Minibinder substitutions on a winged helix-turn-helix regulator

The binder covers a mostly polar, charged face of a winged helix-turn-helix transcriptional regulator. On one side of this face are a short loop and the helix that follows it, offering arginine, threonine, serine, tyrosine and glutamate side chains, with a further arginine on helical structure nearby. On the other side are strand and loop residues, including a histidine and a threonine. Everything reported here, structures and effects alike, comes from a structure prediction model; no binding was measured.

Target sequence: MADAEDLDDLHWSIIEELRDGRCTPSYLAEQTGESRQLVSQRLRDLVMAGIVQKVHTGLYELAEDPRDQTDSPA
Starting binder sequence: SPELRERAEELLAELSELFRAGAPPSVYAEPIRELAAVYRALVAEGSPENRLALYAFKDMFLDYEEAFRAVLSDEEIADIERRQAAQ

Folding the sequences together gives this model.
């Protein structure tokens, strides 16, 4: 699992979208141009890092914005 | 309407718990039917404010397609698929 220092461009794109509200993997796939499967993997990375939290199946929100805080491992 | 969006979120949360717990069709059938009806109402409103709810439904439907197909009629499933293709 990557922490904030290991985040790739897709991780950051997902975080940026989540700053504006809750998102789902399908919505993020459309916004980023990546597959839903890859987006889901990146969301899992962010959940493990404590940056994103899963509200329920298919719905995610920002738990901790890394730009507002130092690294905050889950 | 905010009432429909709120109801959709409640049903999605309920179904998420039921699916995580491995609930059988006898338990999740009613929430699936109600969620499908709420989804149709949200689509009919056509409001851009409904977009998150429509995407949340799409992800639940794709993740648990077998459960939806077990509960909803073939006509209802085809309608959902048609509407999601236009989304």
């Amino acid at each position: 699992m990557a922490d904030a220092e290991d985040l790739d461009d897709l991780h950051w794109s997902i975080i940026e979208e989540l700053r504006d509200g809750r998102c789902t993997p399908s919505y993020l796939a459309e916004q980023t141009g990546e597959s839903r499967q890859l987006v889901s993997q990146r969301l899992r990375d962010l959940v493990m890092a404590g940056i994103v939290q899963k509200v329920h199946t298919g719905l995610y929100e920002l738990a901790e914005d890394p730009r507002d805080q130092t690294d905050s491992p889950a | 309407s905010p009432e429909l969006r709120e109801r959709a979120e409640e049903l999605l949360a309920e179904l998420s718990e039921l699916f995580r717990a491995g609930a059988p069709p006898s338990v999740y059938a009613e929430p699936i039917r109600e969620l499908a009806a709420v989804y149709r109402a949200l689509v009919a409103e056509g409001s851009p404010e409904n977009r998150l709810a429509l995407y949340a439904f799409k992800d639940m439907f794709l993740d648990y397609e077998e459960a939806f197909r077990a509960v909803l009629s073939d006509e209802e499933i085809a309608d959902i698929e048609r509407r999601q293709a236009a989304q």

The starting minibinder, the first baseline, is helical and uses two of its helices. On helix 1, binder E9 forms a salt bridge with target R22, and binder S16 hydrogen-bonds to target T57. Helix 3 supplies most of the rest. Binder Y55 lies over target S26, Y27 and E30, binder K58 rests on S26, and binder D59 hydrogen-bonds to T24 and S26 while pairing with R36. Binder D63 also pairs with R36, and binder L62 lies against it. Each step below is compared with the baseline at that point.

Step 1. The substitutions are R51→M + L52→I + L62→A + Y64→A, the first three on helix 3 and the last in the loop after it. Together they give a poorer predicted binder, and the baseline is unchanged. In the baseline, binder L52 lies against target R22, L62 against R36 and Y64 against T57, while R51 only grazes Y27. The model finds no reliable placement for the variant, so there are no new contacts to read. A likely contributor is the nonpolar surface lost when L62 and Y64 shrink to alanine, but the four changes are not separated.

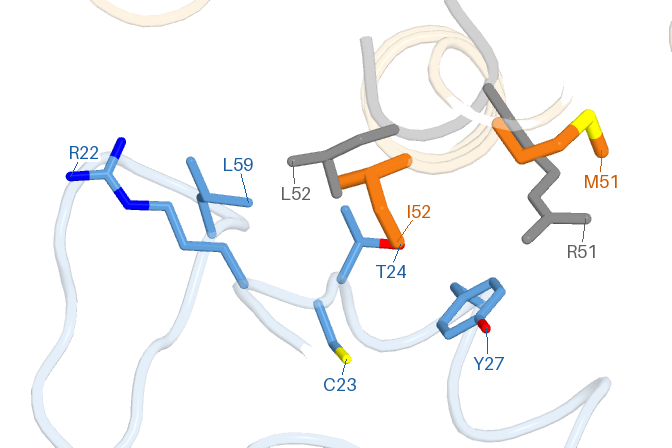
Close-up of L52→I + R51→M near target R22, Y27 and L59, with the old side chains gray, the new ones orange and the target's residues blue. Each close-up shows one of several predicted models, with close polar atoms joined by dashes; a bond that most other predictions lack is treated as absent in the text.

Step 2. Two helix 3 positions change: A56→V + D63→E. The pair is predicted to bind better, and both substitutions enter the baseline. Binder A56 makes only slight contact with target T24, whereas V56 rests against target L59. At the other position the salt bridge between binder D63 and target R36 is lost, and E63 merely grazes R36, K54 and T57. The larger nonpolar side chain at 56 probably suits L59, though the pair is not tested apart.

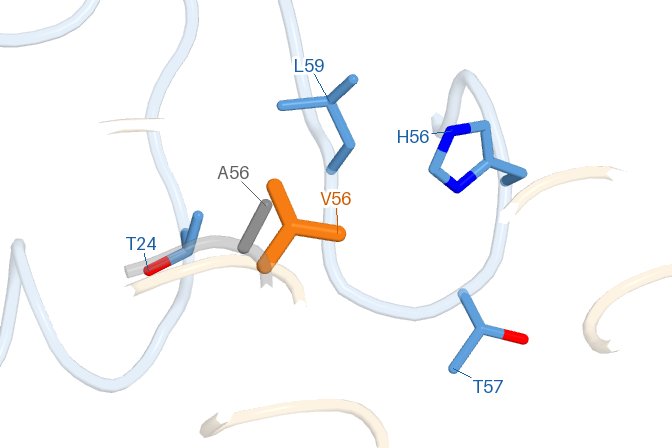
Close-up of A56→V beside target T24, H56, T57 and L59.

Step 3. The substitutions are L12→V + A13→V on helix 1, E63→D on helix 3 and A86→S on helix 5. The predicted effect is positive, and all four are carried forward. Binder V13 now lies against target H56, which A13 only grazed, and binder E9 also settles on that histidine. Binder D63 again forms a salt bridge with target R36. Binder S16 loses its hydrogen bonds to T57, while position 86 has no steady target contact before or after. The restored charge pair and fuller cover of H56 are plausible reasons, but no single substitution can claim the gain.

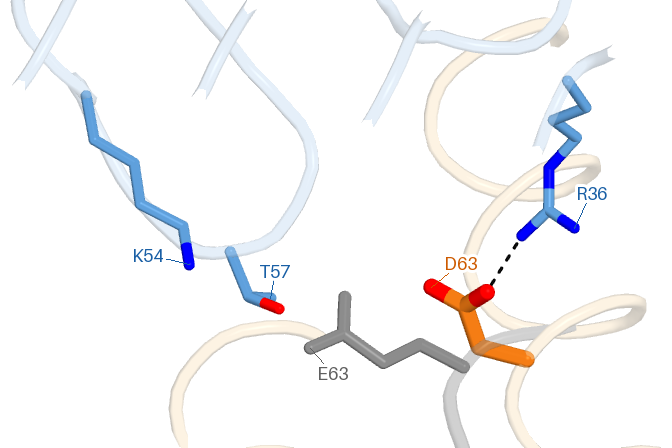
Close-up of E63→D beside target R36, K54 and T57.

Step 4. Here V56→S + D63→R are made together on helix 3. This pair is computed to be strongly unfavorable, so the baseline keeps V56 and D63. Those residues had rested on target L59 and paired with target R36, respectively; the variant has no dependable predicted pose. Arginine at 63 would bring positive charge towards the positive R36, a probable source of trouble. Serine also removes nonpolar surface that faced L59, and the two effects cannot be divided.

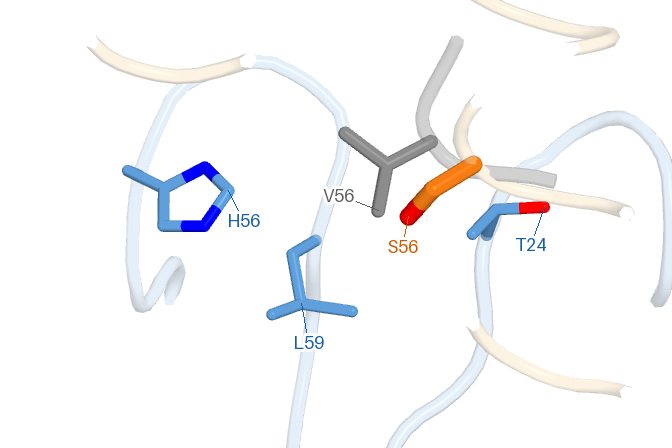
Close-up of V56→S near target T24, H56 and L59.

Step 5. A29→R on helix 2 is combined with R51→K on helix 3. The combination is expected to help, and the baseline takes both. Position 29 has no steady contact with the target in either form. Binder K51 makes only a light touch on target Y27, where R51 had no steady contact. So small a change at the interface does not explain the result.

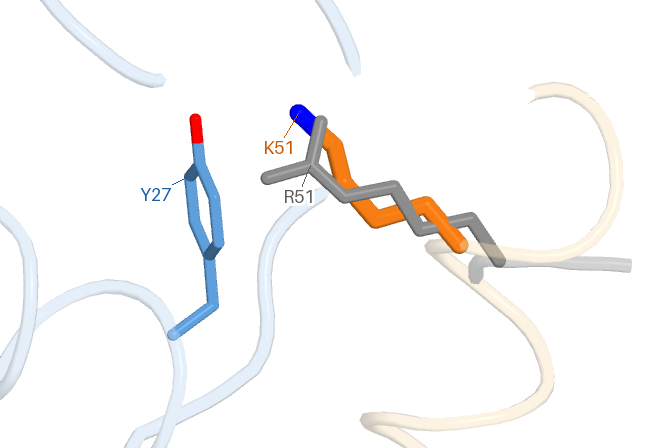
Close-up of R51→K beside target Y27.

Step 6. The next substitutions, K51→R + L62→E, both fall on helix 3. They are expected to hurt badly, and neither is kept. Binder R51 still just brushes target Y27, much as K51 did. Binder L62 had lain against target R36, and E62 instead forms a salt bridge with it. An added charge pair might look like an advantage, yet the prediction goes firmly the other way, and the contacts do not show why.

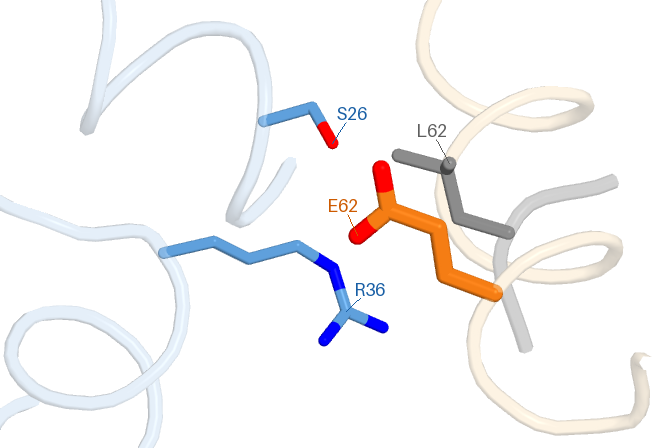
Close-up of L62→E beside target S26 and R36.

Step 7. Two helix 1 substitutions, E9→L + V12→L, join two on helix 3, K58→W + D59→V. The result is a far poorer predicted binder, and the baseline stands. In it, binder E9 hydrogen-bonds to target H56, K58 forms a salt bridge with E30, and D59 pairs with R36 while hydrogen-bonding to T24 and S26. The variant's placement is unreliable. Leucine, tryptophan and valine cannot replace the lost charges, which probably matters on so polar a surface, although the four changes arrive together.

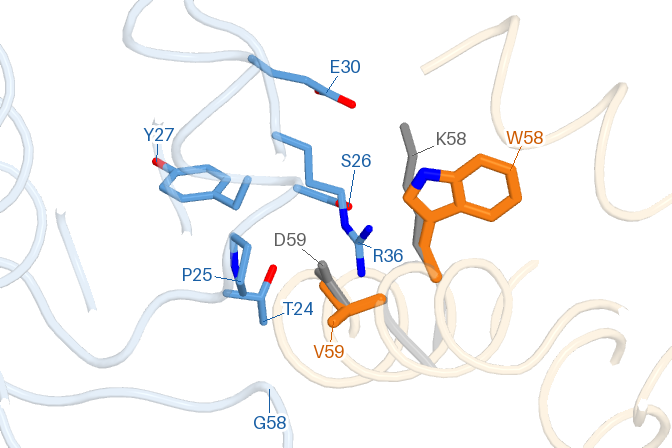
Close-up of D59→V + K58→W laid onto the earlier design's pose, with target T24, S26, E30 and R36 among the residues drawn.

Step 8. The substitutions are E9→K + V12→I on helix 1 and D59→S + L62→V on helix 3. Their predicted effect is strongly negative, and the baseline does not move. No trustworthy pose emerges. Binder D59 had paired with target R36, and serine has no charge with which to do so. That loss may weigh heavily, but E9, V12 and L62 change in the same step, so its share is unknown.

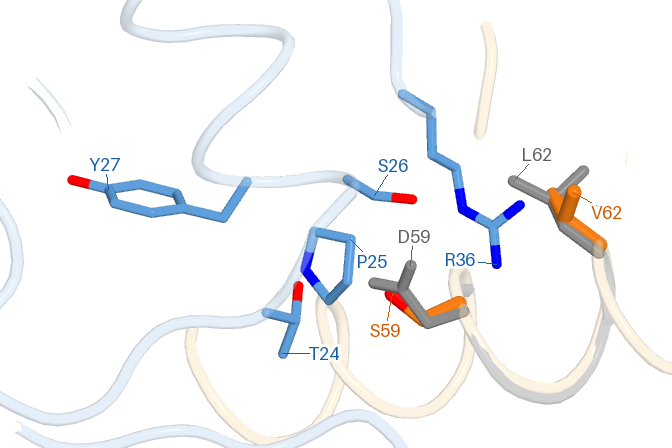
Close-up of D59→S + L62→V laid onto the earlier design's pose, with target T24, S26, Y27 and R36 among the residues drawn.

Step 9. A8→L on helix 1 is paired with E75→R on helix 5. The variant is predicted to bind better, and both substitutions join the baseline. Neither position has a steady target contact, before or after. The benefit therefore cannot be read from direct contacts at these two sites, and the contribution of each remains open.

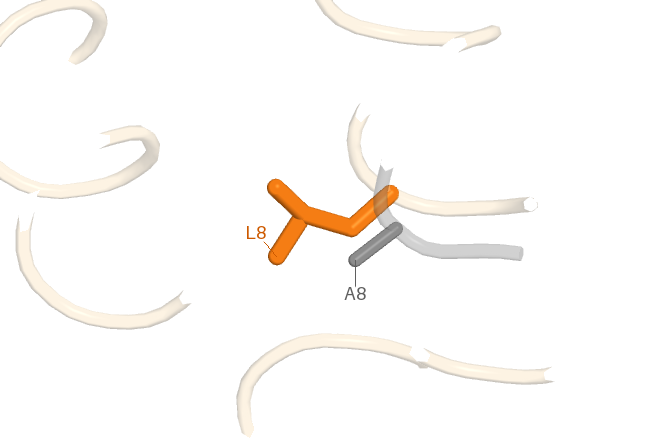
Close-up of A8→L, with no target residue close enough to be drawn.

Step 10. Four helix 3 positions change at once: K51→S + Y55→K + K58→R + D59→L. The set is computed to be highly unfavorable and is not adopted. The baseline has binder K51 against target Y27, Y55 over T24, S26, Y27 and E30, K58 paired with E30, and D59 paired with R36. None of this can be traced in the variant, whose pose is uncertain. K58→R preserves positive charge, so the lost aromatic ring at 55 and lost negative charge at 59 are likelier causes.

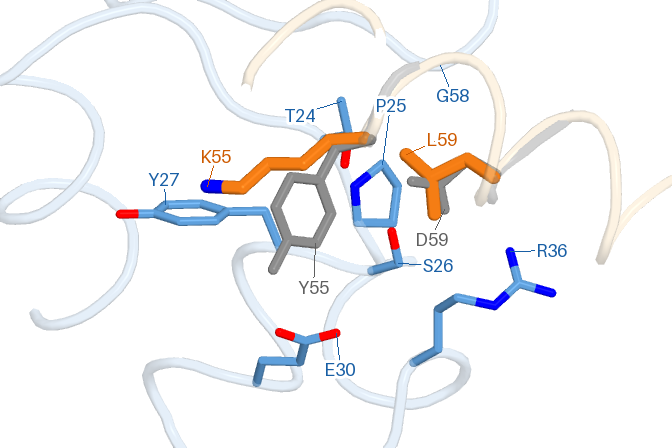
Close-up of D59→L + Y55→K laid onto the earlier design's pose, with target S26, Y27, E30 and R36 among the residues drawn.

Step 11. A smaller set, Y55→K + L62→I, leaves D59 and K58 in place. It too is predicted to bind much worse, and the baseline is retained. Binder Y55 spreads over target T24, S26, Y27 and E30 and hydrogen-bonds to E30, while binder L62 lies against R36. With the variant, the model cannot settle on a pose. Lysine could still attract E30, so the missing aromatic surface is the more probable problem at 55; a contribution from L62→I is not excluded.

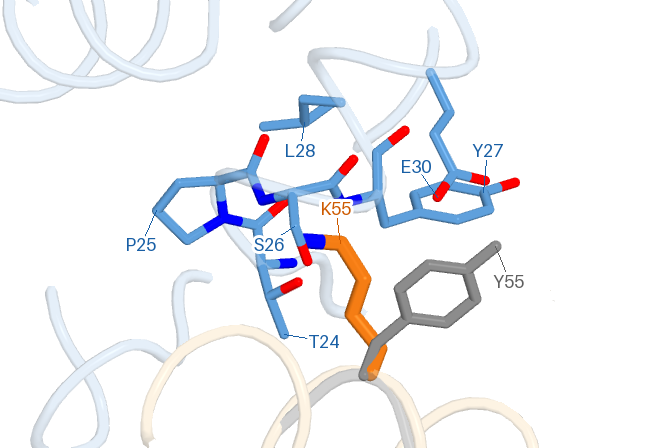
Close-up of Y55→K laid onto the earlier design's pose, with target T24, S26, Y27 and E30 among the residues drawn.

Step 12. Helix 3 next receives K51→L + L52→I + K58→F + D59→N. These substitutions are expected to hurt severely, and none is carried forward. Binder L52 had rested on target R22 and L59, with K58 paired to E30 and D59 to R36. The variant again lacks a credible placement. Asparagine is close to aspartate in size but uncharged, so the lost attraction to R36 is one likely factor among several.

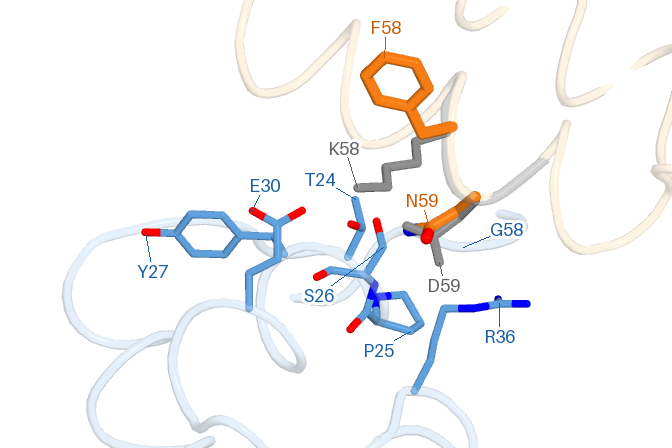
Close-up of D59→N + K58→F laid onto the earlier design's pose, with target S26, Y27, E30 and R36 among the residues drawn.

Step 13. On helix 1, S16→G is joined by R20→A. The predicted effect is about neutral, and the baseline remains as it was. Binder G16 touches target T57 more lightly than S16 did, while binder V12 now rests on that threonine. R20→A removes a positive charge that sat near the positive target K54. These small losses and gains may offset one another.

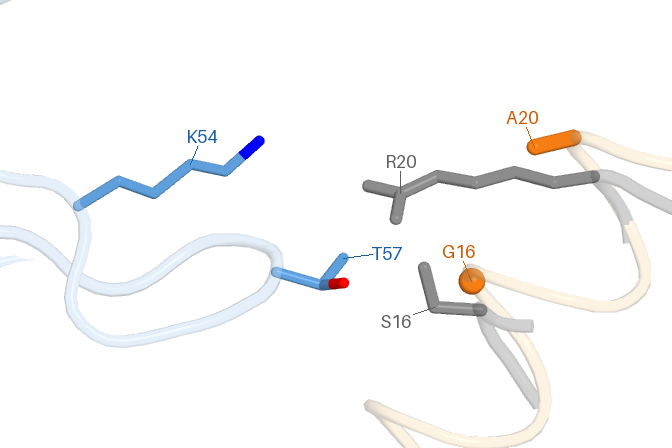
Close-up of S16→G + R20→A beside target K54 and T57.

Step 14. The substitutions are E9→I + S16→E on helix 1 and Y55→E + D59→E on helix 3. This is a far poorer predicted binder, and the baseline holds. Some contacts improve: binder E16 forms a salt bridge with target K54 and hydrogen-bonds to T57. Binder E59 keeps its salt bridge with R36. But binder E55 retains only a faint touch on T24, and K58 loses its salt bridge with E30. Trading an aromatic ring for negative charge near the negative E30 is a likely cause, though not an isolated one.

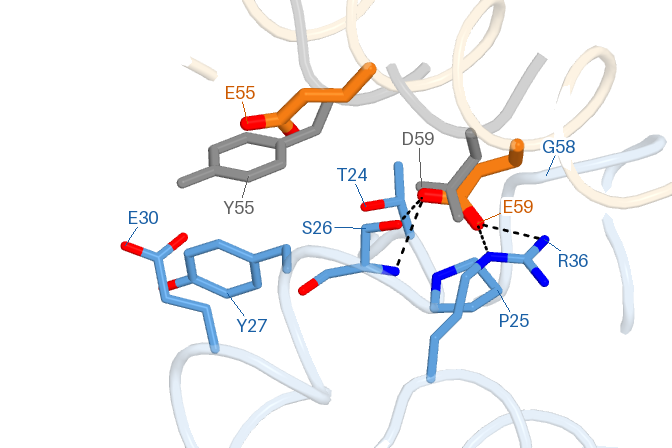
Close-up of D59→E + Y55→E, with target T24, S26, E30 and R36 among the residues drawn.

Step 15. Helix 1 alone changes, with E9→T + V13→L. The pair gives a poorer predicted binder, so E9 and V13 stay. Binder T9 still lies against target H56 but no longer hydrogen-bonds to it, and L13 covers the same histidine as V13 did. The lost hydrogen bond is the clearest difference and may account for the decline.

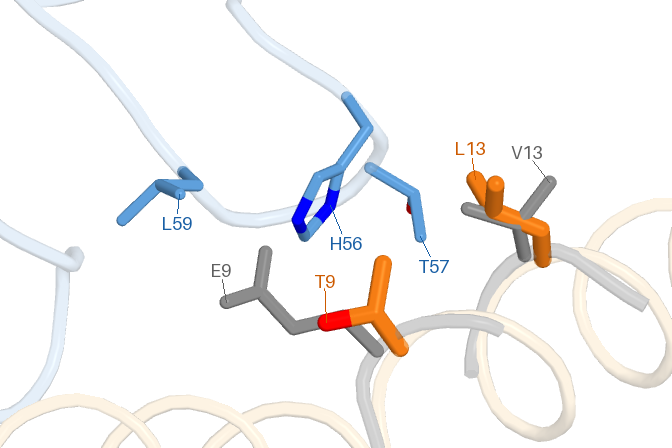
Close-up of E9→T + V13→L beside target H56, T57 and L59.

Step 16. The last substitutions are E9→Y on helix 1 and K51→R on helix 3. Their predicted effect is negative, and the baseline is kept. Binder Y9 only skims target H56, without the hydrogen bond E9 makes. Binder R51 has light contact with Y27 and Q31, where K51 lies more firmly on Y27. Both contacts weaken, which fits the result without showing which matters more.

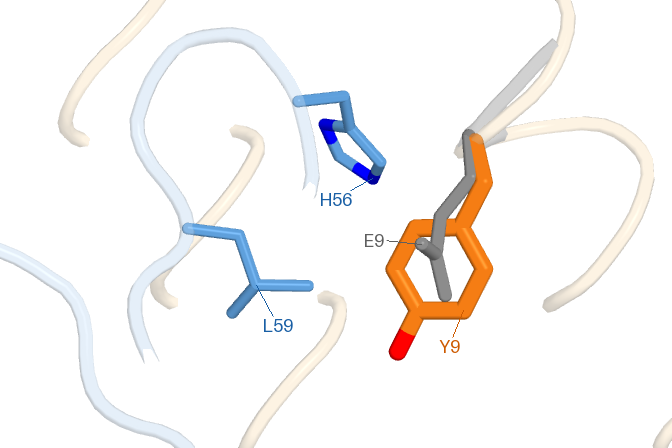
Close-up of E9→Y beside target H56 and L59.

The best design overall is the baseline set at step 9. It differs from the start by A8→L + L12→V + A13→V + A29→R + R51→K + A56→V + E75→R + A86→S, and is a far better predicted binder, with a confidently modelled interface.

Final binder sequence: SPELRERLEELVVELSELFRAGAPPSVYREPIRELAAVYRALVAEGSPENKLALYVFKDMFLDYEEAFRAVLSDREIADIERRQASQ

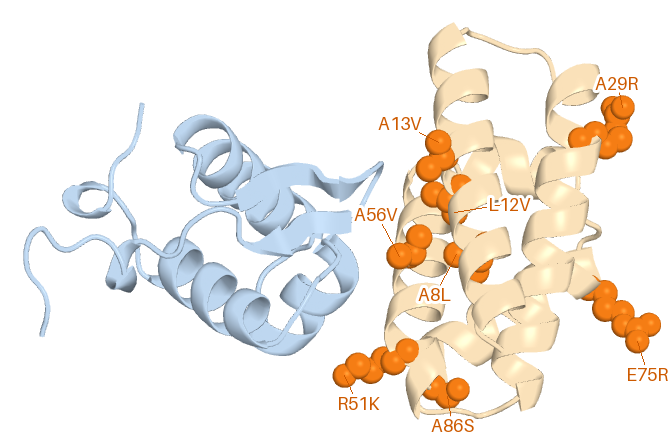
The whole final complex, with the target pale blue, the binder pale orange and the side chains that differ from the start shown as orange spheres.

For this target, the predictions favor a binder whose helix 3 carries the main contacts. Position 59 favors aspartate, which reaches T24, S26 and R36; every replacement tried accompanies a large predicted loss, even glutamate, which keeps the salt bridge. Position 55 favors tyrosine over lysine or glutamate, and position 58 favors lysine, facing E30. Position 63 suits a negative side chain near R36, where arginine is best avoided. Leucine is the safest choice at 62, since alanine, valine, isoleucine and glutamate all appear in losing sets. At 56, valine looks preferable to serine against L59, and lysine at 51 fits Y27.

Helix 1 plays a supporting part around H56, with glutamate at 9 and valine at 13. Positions 16 and 20 seem more forgiving, as S16→G + R20→A changes little. Most of these preferences come from combined substitutions, so they are leads to test one at a time. The gains that accompany changes at 8, 29 and 75, away from the target, are a reminder that contacts alone do not explain every prediction.